A phenylalanine lies among leucines, threonines and glycines on the strands of FlgD, the basal-body rod modification protein of Enterobacteriaceae. This patch is the target of an 85-residue minibinder with three helices. All structures here are computed, and every change in binding reflects a prediction model's assessment of the interface, not a measurement.

Target sequence: MAQISTVSGIEKLNTTLGSISGQIDNSQSLQASNLIGHGVMIHGTTVLAGTGSEEGAVTTTTPFGVELQQAADKVTATITDKNGAVVRTIDIGELTAGVHSFTWDGTLTDGSTAPNGSYNVAISASNGGTQLVAQPLQFALVQGVIRGNSGNTLDLGTYGTTTLDEVRQII

Starting binder: SNMTNKELLEELTRTFAEIKAIGVDEETKNAHDELLLLWVRFKQIERDGASGREIERLKRKLERLLRRARRKLRRVRREHARRNQ

In silico complex, binder last:
């Protein structure tokens, strides 16, 4: 029994609302307001990290993820700071096709804690040595709904807007 | 904490709407990001079944941060209005 599978510096995010994302199709315009206050995964690469100033403070990061069109036997996340320097590489391992979300514990390659701020995550995926298209996902909080002629637009605050069709996961 | 979870969500949503109404600059983005991270932490602890004491401590911290953010936003709004007269 190996204990090493739990020390990769990330944890897979277990969603409590996965069934909601599978049911968005039928009443999306009437259901959009129910998303206010929920997190969503959308296309993008931004991860925020923050640690409070109190002793023993826990580092908090916003989730990141990947959408795969086919199974991958090797998936790697590379986290860069605002200057583009690589600060962490994480071997995620094998993933099935579909959407996968994770929480980074905020540890850097050198073992130190990530400074507060914004980071980018790049995802690399391959299968049998062949590189695959991997769509990175980022977290945003639904802060409102804007009604429009072509459907509802979700307000993500300073991160802009999106449509229900562009939401890849609800968390 | 004096606030219920529903009241916290409503106050957070109002605060984010105020941030957006002012327009996006570095100061308002930083306030948004700080609040977002604290909300994420609160929801993680709530989901993980943390002790009631730890949950209440984070609720109080979130409440204080919301109040600080609103004060800052009122100041920024007044300055923005003066420049646009």
């Amino acid at each position: 029994m190996a204990q090493i599978s739990t020390v990769s510096g990330i944890e897979k995010l277990n969603t409590t609302l996965g069934s909601i994302s599978g049911q968005i199709d039928n009443s999306q315009s009437l259901q959009a307001s129910n998303l206010i206050g929920h997190g969503v995964m959308i296309h993008g690469t931004t991860v925020l990290a923050g640690t409070g100033s109190e002793e023993g403070a826990v580092t908090t990061t916003t989730p990141f993820g990947v959408e795969l069109q086919q199974a991958a036997d090797k998936v790697t996340a590379t986290i860069t700071d605002k200057n583009g320097a690589v600060v962490r590489t994480i071997d995620i391992g094998e993933l099935t096709a579909g959407v996968h979300s994770f929480t980074w514990d905020g540890t850097l390659t050198d073992g130190s804690t990530a400074p507060n701020g914004s980071y980018n995550v790049a995802i690399s995926a391959s299968n049998g040595g062949t590189q695959l298209v991997a769509q990175p996902l980022q977290f945003a909080l639904v802060q409102g709904v804007i009604r429009g002629n072509s459907g509802n637009t979700l307000d993500l605050g300073t991160y802009g807007t999106t449509t229900l069709d562009e939401v890849r996961q609800i968390i | 904490s004096n606030m219920t979870n529903k009241e916290l969500l409503e106050e957070l949503t109002r605060t984010f709407a105020e941030i957006k109404a002012i327009g996006v600059d570095e100061e308002t983005k930083n306030a948004h990001d700080e609040l977002l991270l604290l909300w994420v932490r609160f929801k993680q602890i709530e989901r993980d079944g943390a002790s009631g004491r730890e949950i209440e401590r984070l609720k109080r911290k979130l409440e204080r941060l919301l109040r600080r953010a609103r004060r800052k936003l009122r100041r920024v709004r007044r300055e923005h209005a003066r420049r646009n007269q």

At the start, the binder's second helix lays L36 against target F139 and L141, L37 against L48, A49, T60 and T61, and V40 against T60 and F139. The first helix reaches target Q143, and binder K20 and K61 form salt bridges with target D155 and E54. All substitutions are in the binder, each made on the best design so far.

R47Y leaves predicted binding about where it was. The arginine, on the second helix, only grazes target N14, and the tyrosine finds no steady partner. Hydrogen bonds come and go elsewhere, but this position seems to offer little, and R47 stays.

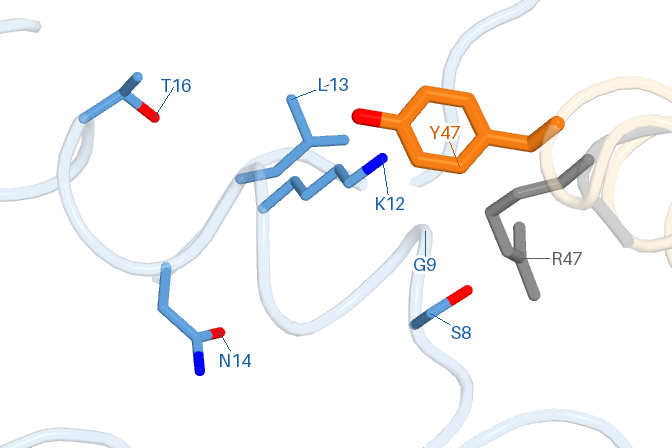
R47Y near target L13 and N14, with the old side chain in gray, the new one in orange and target residues in blue. Throughout, dashed lines are the polar contacts of just the one model drawn; the text follows the consensus of the predictions, so the two can differ.

L37I is likely a wash. Isoleucine keeps target L48, A49 and T60 and exchanges T61 for G50. A branched hydrocarbon of the same size apparently serves as well as leucine, which is retained.

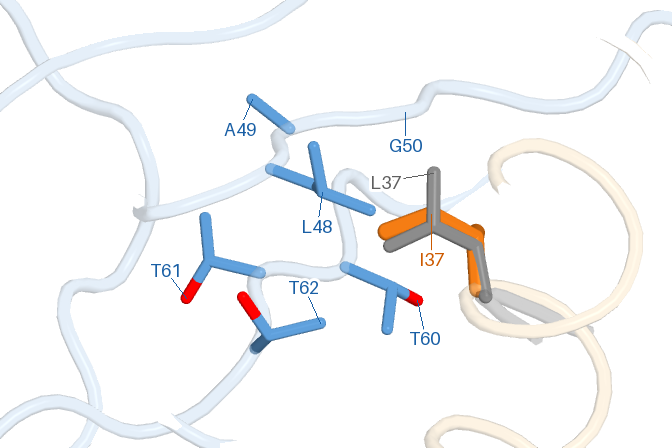
L37I with target L48, A49, G50, T60 and T61.

When V40A is introduced, predicted binding declines. Valine rests on target T60 and F139, whereas alanine only brushes T62. Removing two methyl groups probably leaves a gap beside the aromatic ring, so valine stays.

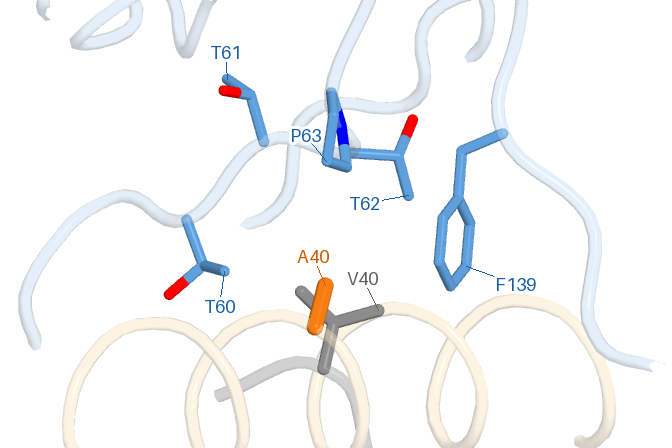
V40A with target T60, T62 and F139.

The computed verdict on L36M is essentially unchanged binding. Flexible methionine keeps target F139 and L141 and also reaches L48 and Y159. Touching more residues need not mean fitting better, and the mutant is set aside.

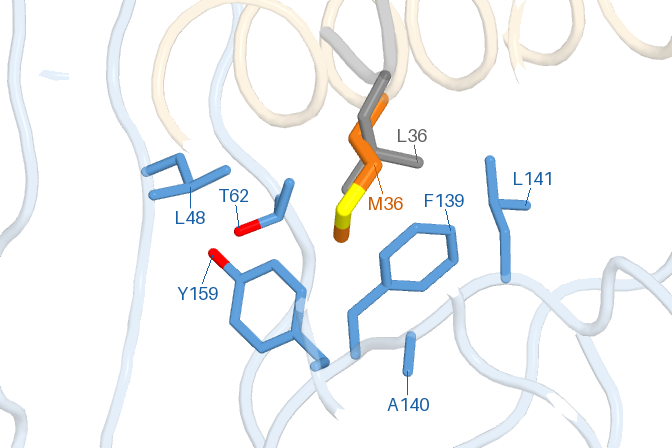
L36M with target L48, F139, L141 and Y159.

L37Y sharply impairs predicted binding. Leucine sits among target L48, A49, T60 and T61, but with tyrosine the binder cannot be placed reliably, so there are no new contacts to read. The ring may be too bulky for this spot, and leucine stays.

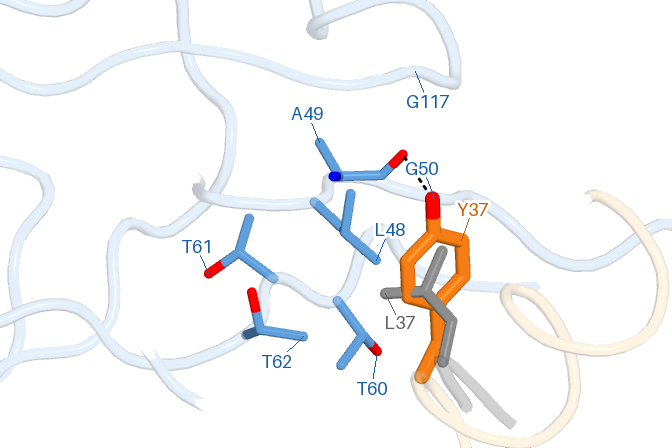
L37Y with target L48, A49, T60 and T61.

A31M+R57Q is likely an improvement, and becomes the best design so far. Neither position, on the second and third helices respectively, touches the target steadily before or after. Binder W39 gains a hydrogen bond to the backbone of target G37, but that bond also appeared with R47Y and V40A, so it is a weak explanation. Neither substitution can be credited alone.

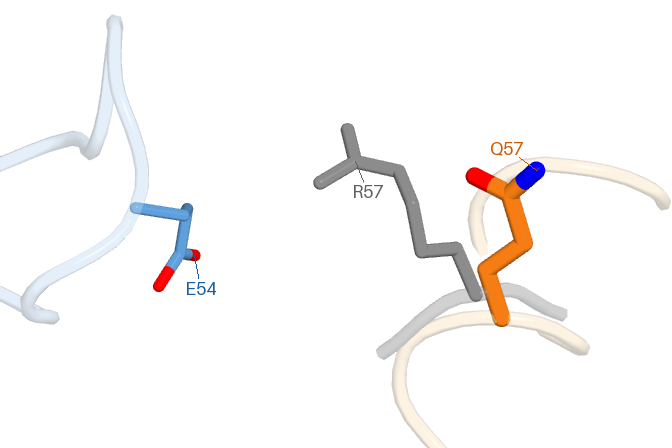
R57Q, one of the two substitutions, near target E54.

With W39Y in place, modelled binding holds steady. On the second helix, tryptophan lies against target L141 and hydrogen-bonds to the G37 backbone. Tyrosine keeps both, adds a bond to the G39 backbone and packs against G37, H38 and F139. Either aromatic with a hydrogen-bond donor seems to suit this glycine-rich stretch, and W39 remains.

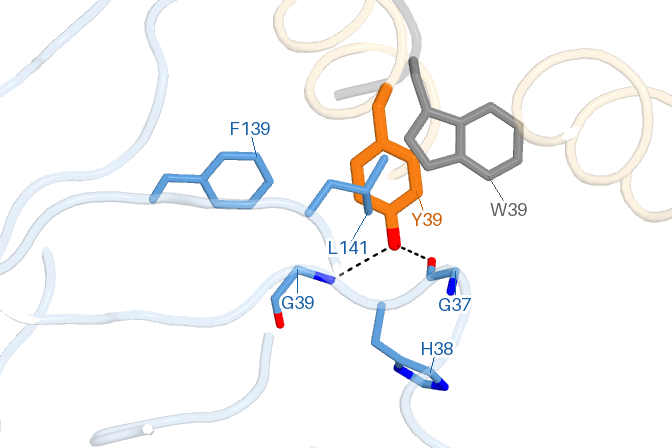
W39Y with target G37, H38, G39, F139 and L141.

The prediction for R41I is little change in binding. On the second helix, arginine leans on target V58, while isoleucine leans on T60. Binder R64 gains a salt bridge to target E54, but binder V40 loses target F139. The charge at position 41 appears dispensable, though the mutant is not adopted.

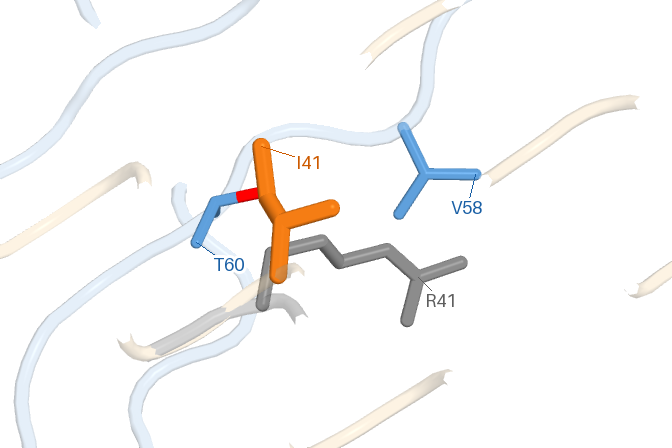
R41I with target V58 and T60.

L37M weakens predicted binding and is dropped. Methionine exchanges target T61 for G50 while keeping L48, A49 and T60. Isoleucine did the same without penalty, so the contacts alone do not explain the loss. Perhaps a compact, branched side chain fits better than a long, flexible one.

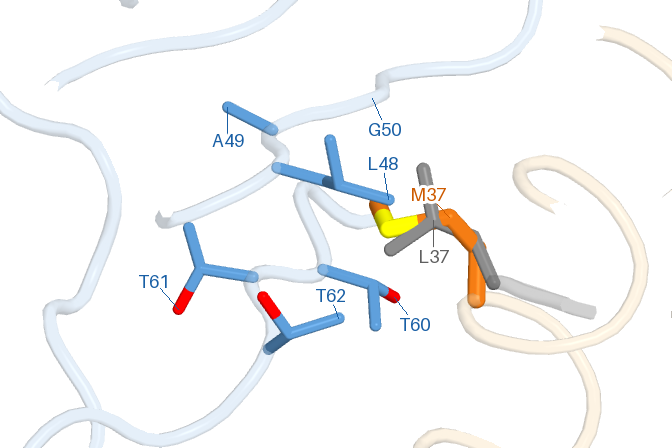
L37M with target L48, A49, G50, T60 and T61.

Q44L+K61P is likely a setback. On the second helix, Q44 skims target T60 and T103, and its replacement packs against target L13. On the third, proline removes the salt bridge to target E54, and binder H32 also loses its hydrogen bond to target T158. Proline lacks a backbone NH and tends to disrupt helices, making it the natural suspect, but the pair cannot be separated. Neither is kept.

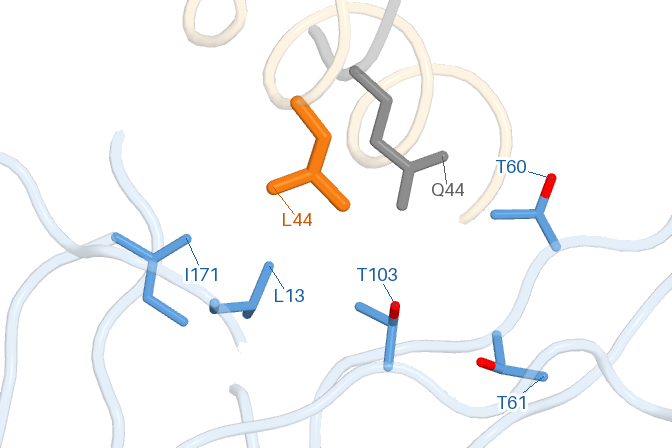
Q44L, one of the two substitutions, with target L13, T60 and T103.

When L9A is introduced, predicted binding hardly moves. This first-helix leucine rests against target I36 and G37, which alanine scarcely reaches, and binder H32 loses target T158 and Y159. These contacts appear to count for little, though L9 is retained.

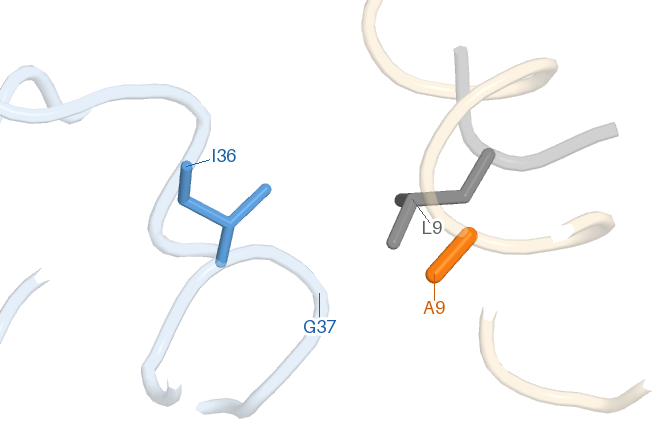
L9A with target I36 and G37.

The modelled verdict on K59R is unchanged binding. Neither side chain has a steady target partner from this third-helix position, and the positive charge is preserved. Lysine stays.

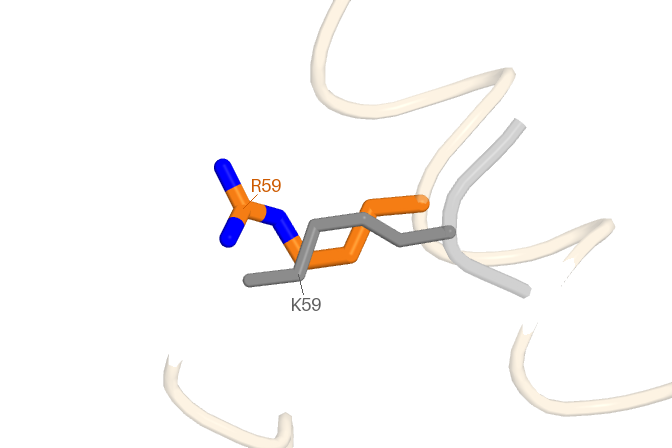
K59R, with no target residue close enough to be drawn.

L37Y, now in the design carrying A31M+R57Q, severely impairs predicted binding. Leucine's fit against target L48, A49, T60 and T61 again gives way to a complex with no dependable arrangement. The repeat suggests a problem with tyrosine at this position, and it is discarded.

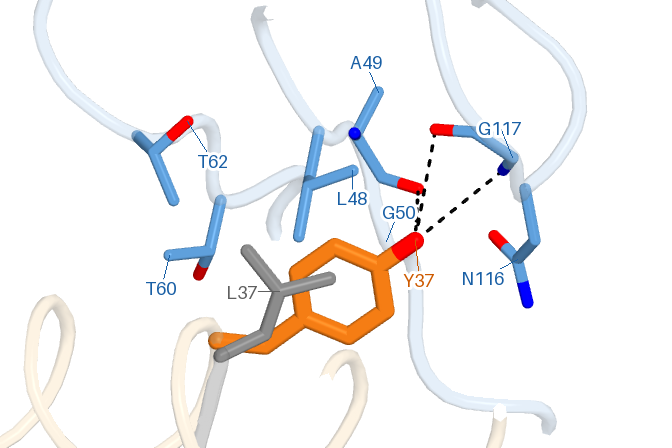
L37Y on the A31M+R57Q background, with target L48, A49, G50 and T60.

T15I is likely an improvement, and is carried forward. Neither threonine nor isoleucine holds a target contact from this first-helix position, although binder R47 gains a salt bridge to target E11. Isoleucine may steady the helical bundle, but local contacts do not account for the gain.

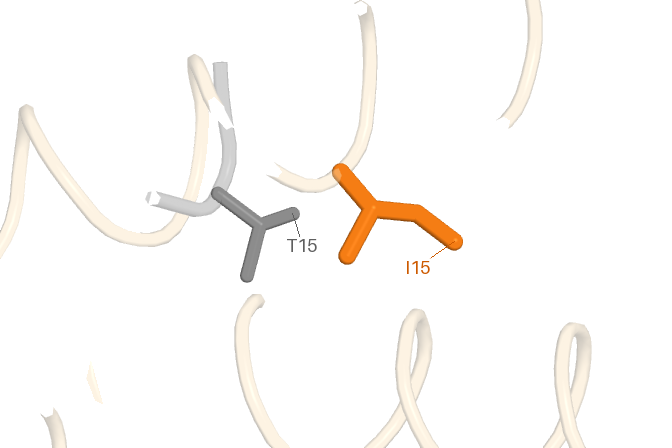
T15I, with no target residue close enough to be drawn.

Once L37Q is introduced, predicted binding falls steeply. Glutamine keeps target L48 and hydrogen-bonds to the G50 backbone, but gives up A49, T60 and T61. Binder R41 and R47 also lose their partners. One hydrogen bond probably cannot repay the lost packing and the cost of taking an amide out of water, so leucine stays.

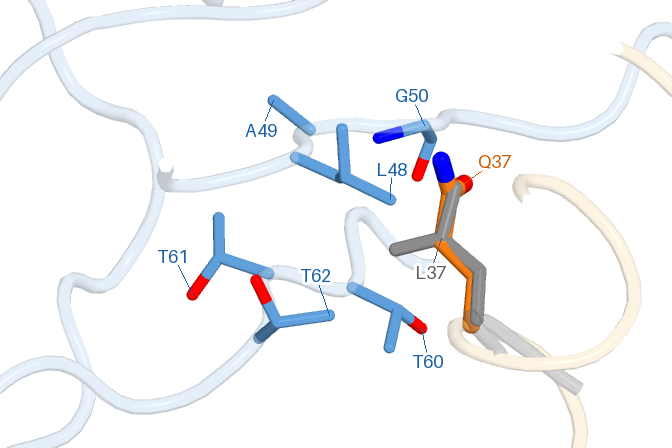
L37Q with target L48, A49, G50, T60 and T61.

The computed verdict on R41L is reduced binding. Contact shifts from target V58 to T60, as it did with the tolerated isoleucine, so neither that shift nor the missing charge readily explains the result. Binder F16 loses target L141 and binder R47 loses target E11, which may matter, and the background now includes T15I. Arginine is kept.

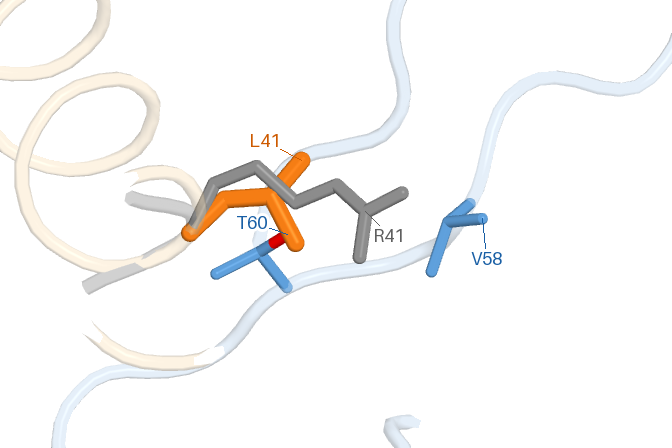
R41L with target V58 and T60.

T13I improves predicted binding and is adopted. In the best design so far, this first-helix threonine has no steady partner, whereas isoleucine packs against target L141 and Q143. Binder F16 lets go of those two residues, while binder K20 gains packing on target D155 and G157 and a hydrogen bond to the G157 backbone. Replacing a hydroxyl with hydrocarbon plausibly extends the nonpolar contact around target L141.

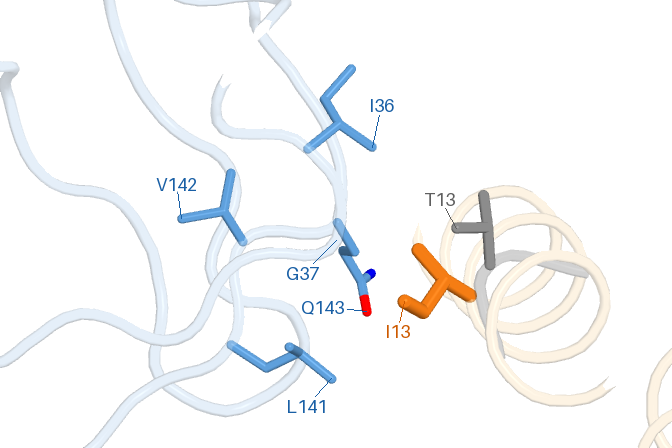
T13I with target L141, V142 and Q143.

The best design overall is T13I+T15I+A31M+R57Q. It is predicted to bind far better than the starting design, with a confidently modelled interface.

Final binder: SNMTNKELLEELIRIFAEIKAIGVDEETKNMHDELLLLWVRFKQIERDGASGREIEQLKRKLERLLRRARRKLRRVRREHARRNQ

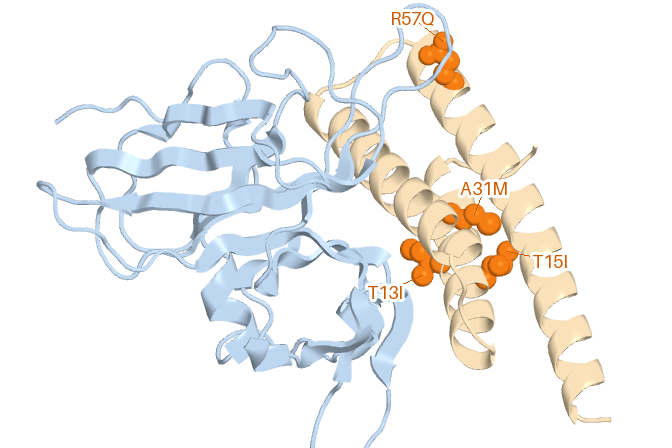
The final complex, with the target in pale blue, the binder in pale orange and the side chains that differ from the start as orange spheres.

The predictions favor a binder whose second helix covers the target's strands with well-fitted nonpolar side chains. Binder position 37 is the most sensitive of those tried, and wants leucine or isoleucine against target L48, A49 and T60. Position 40 does better with valine than alanine beside target T60 and F139. Position 36 accepts leucine or methionine, and position 39 tryptophan or tyrosine, over target F139 and L141. From the first helix, isoleucine at position 13 is favored against target L141 and Q143.

Around this core, the final model pairs binder K20 with target D155, binder H32 with target T158 and binder K61 with target E54, though none of these binder residues was changed alone. Binder T15I and the A31M+R57Q pair help in the predictions without steady target contact. The changes to avoid are tyrosine, glutamine or methionine at binder position 37, alanine at 40, leucine at 41 and the Q44L+K61P combination.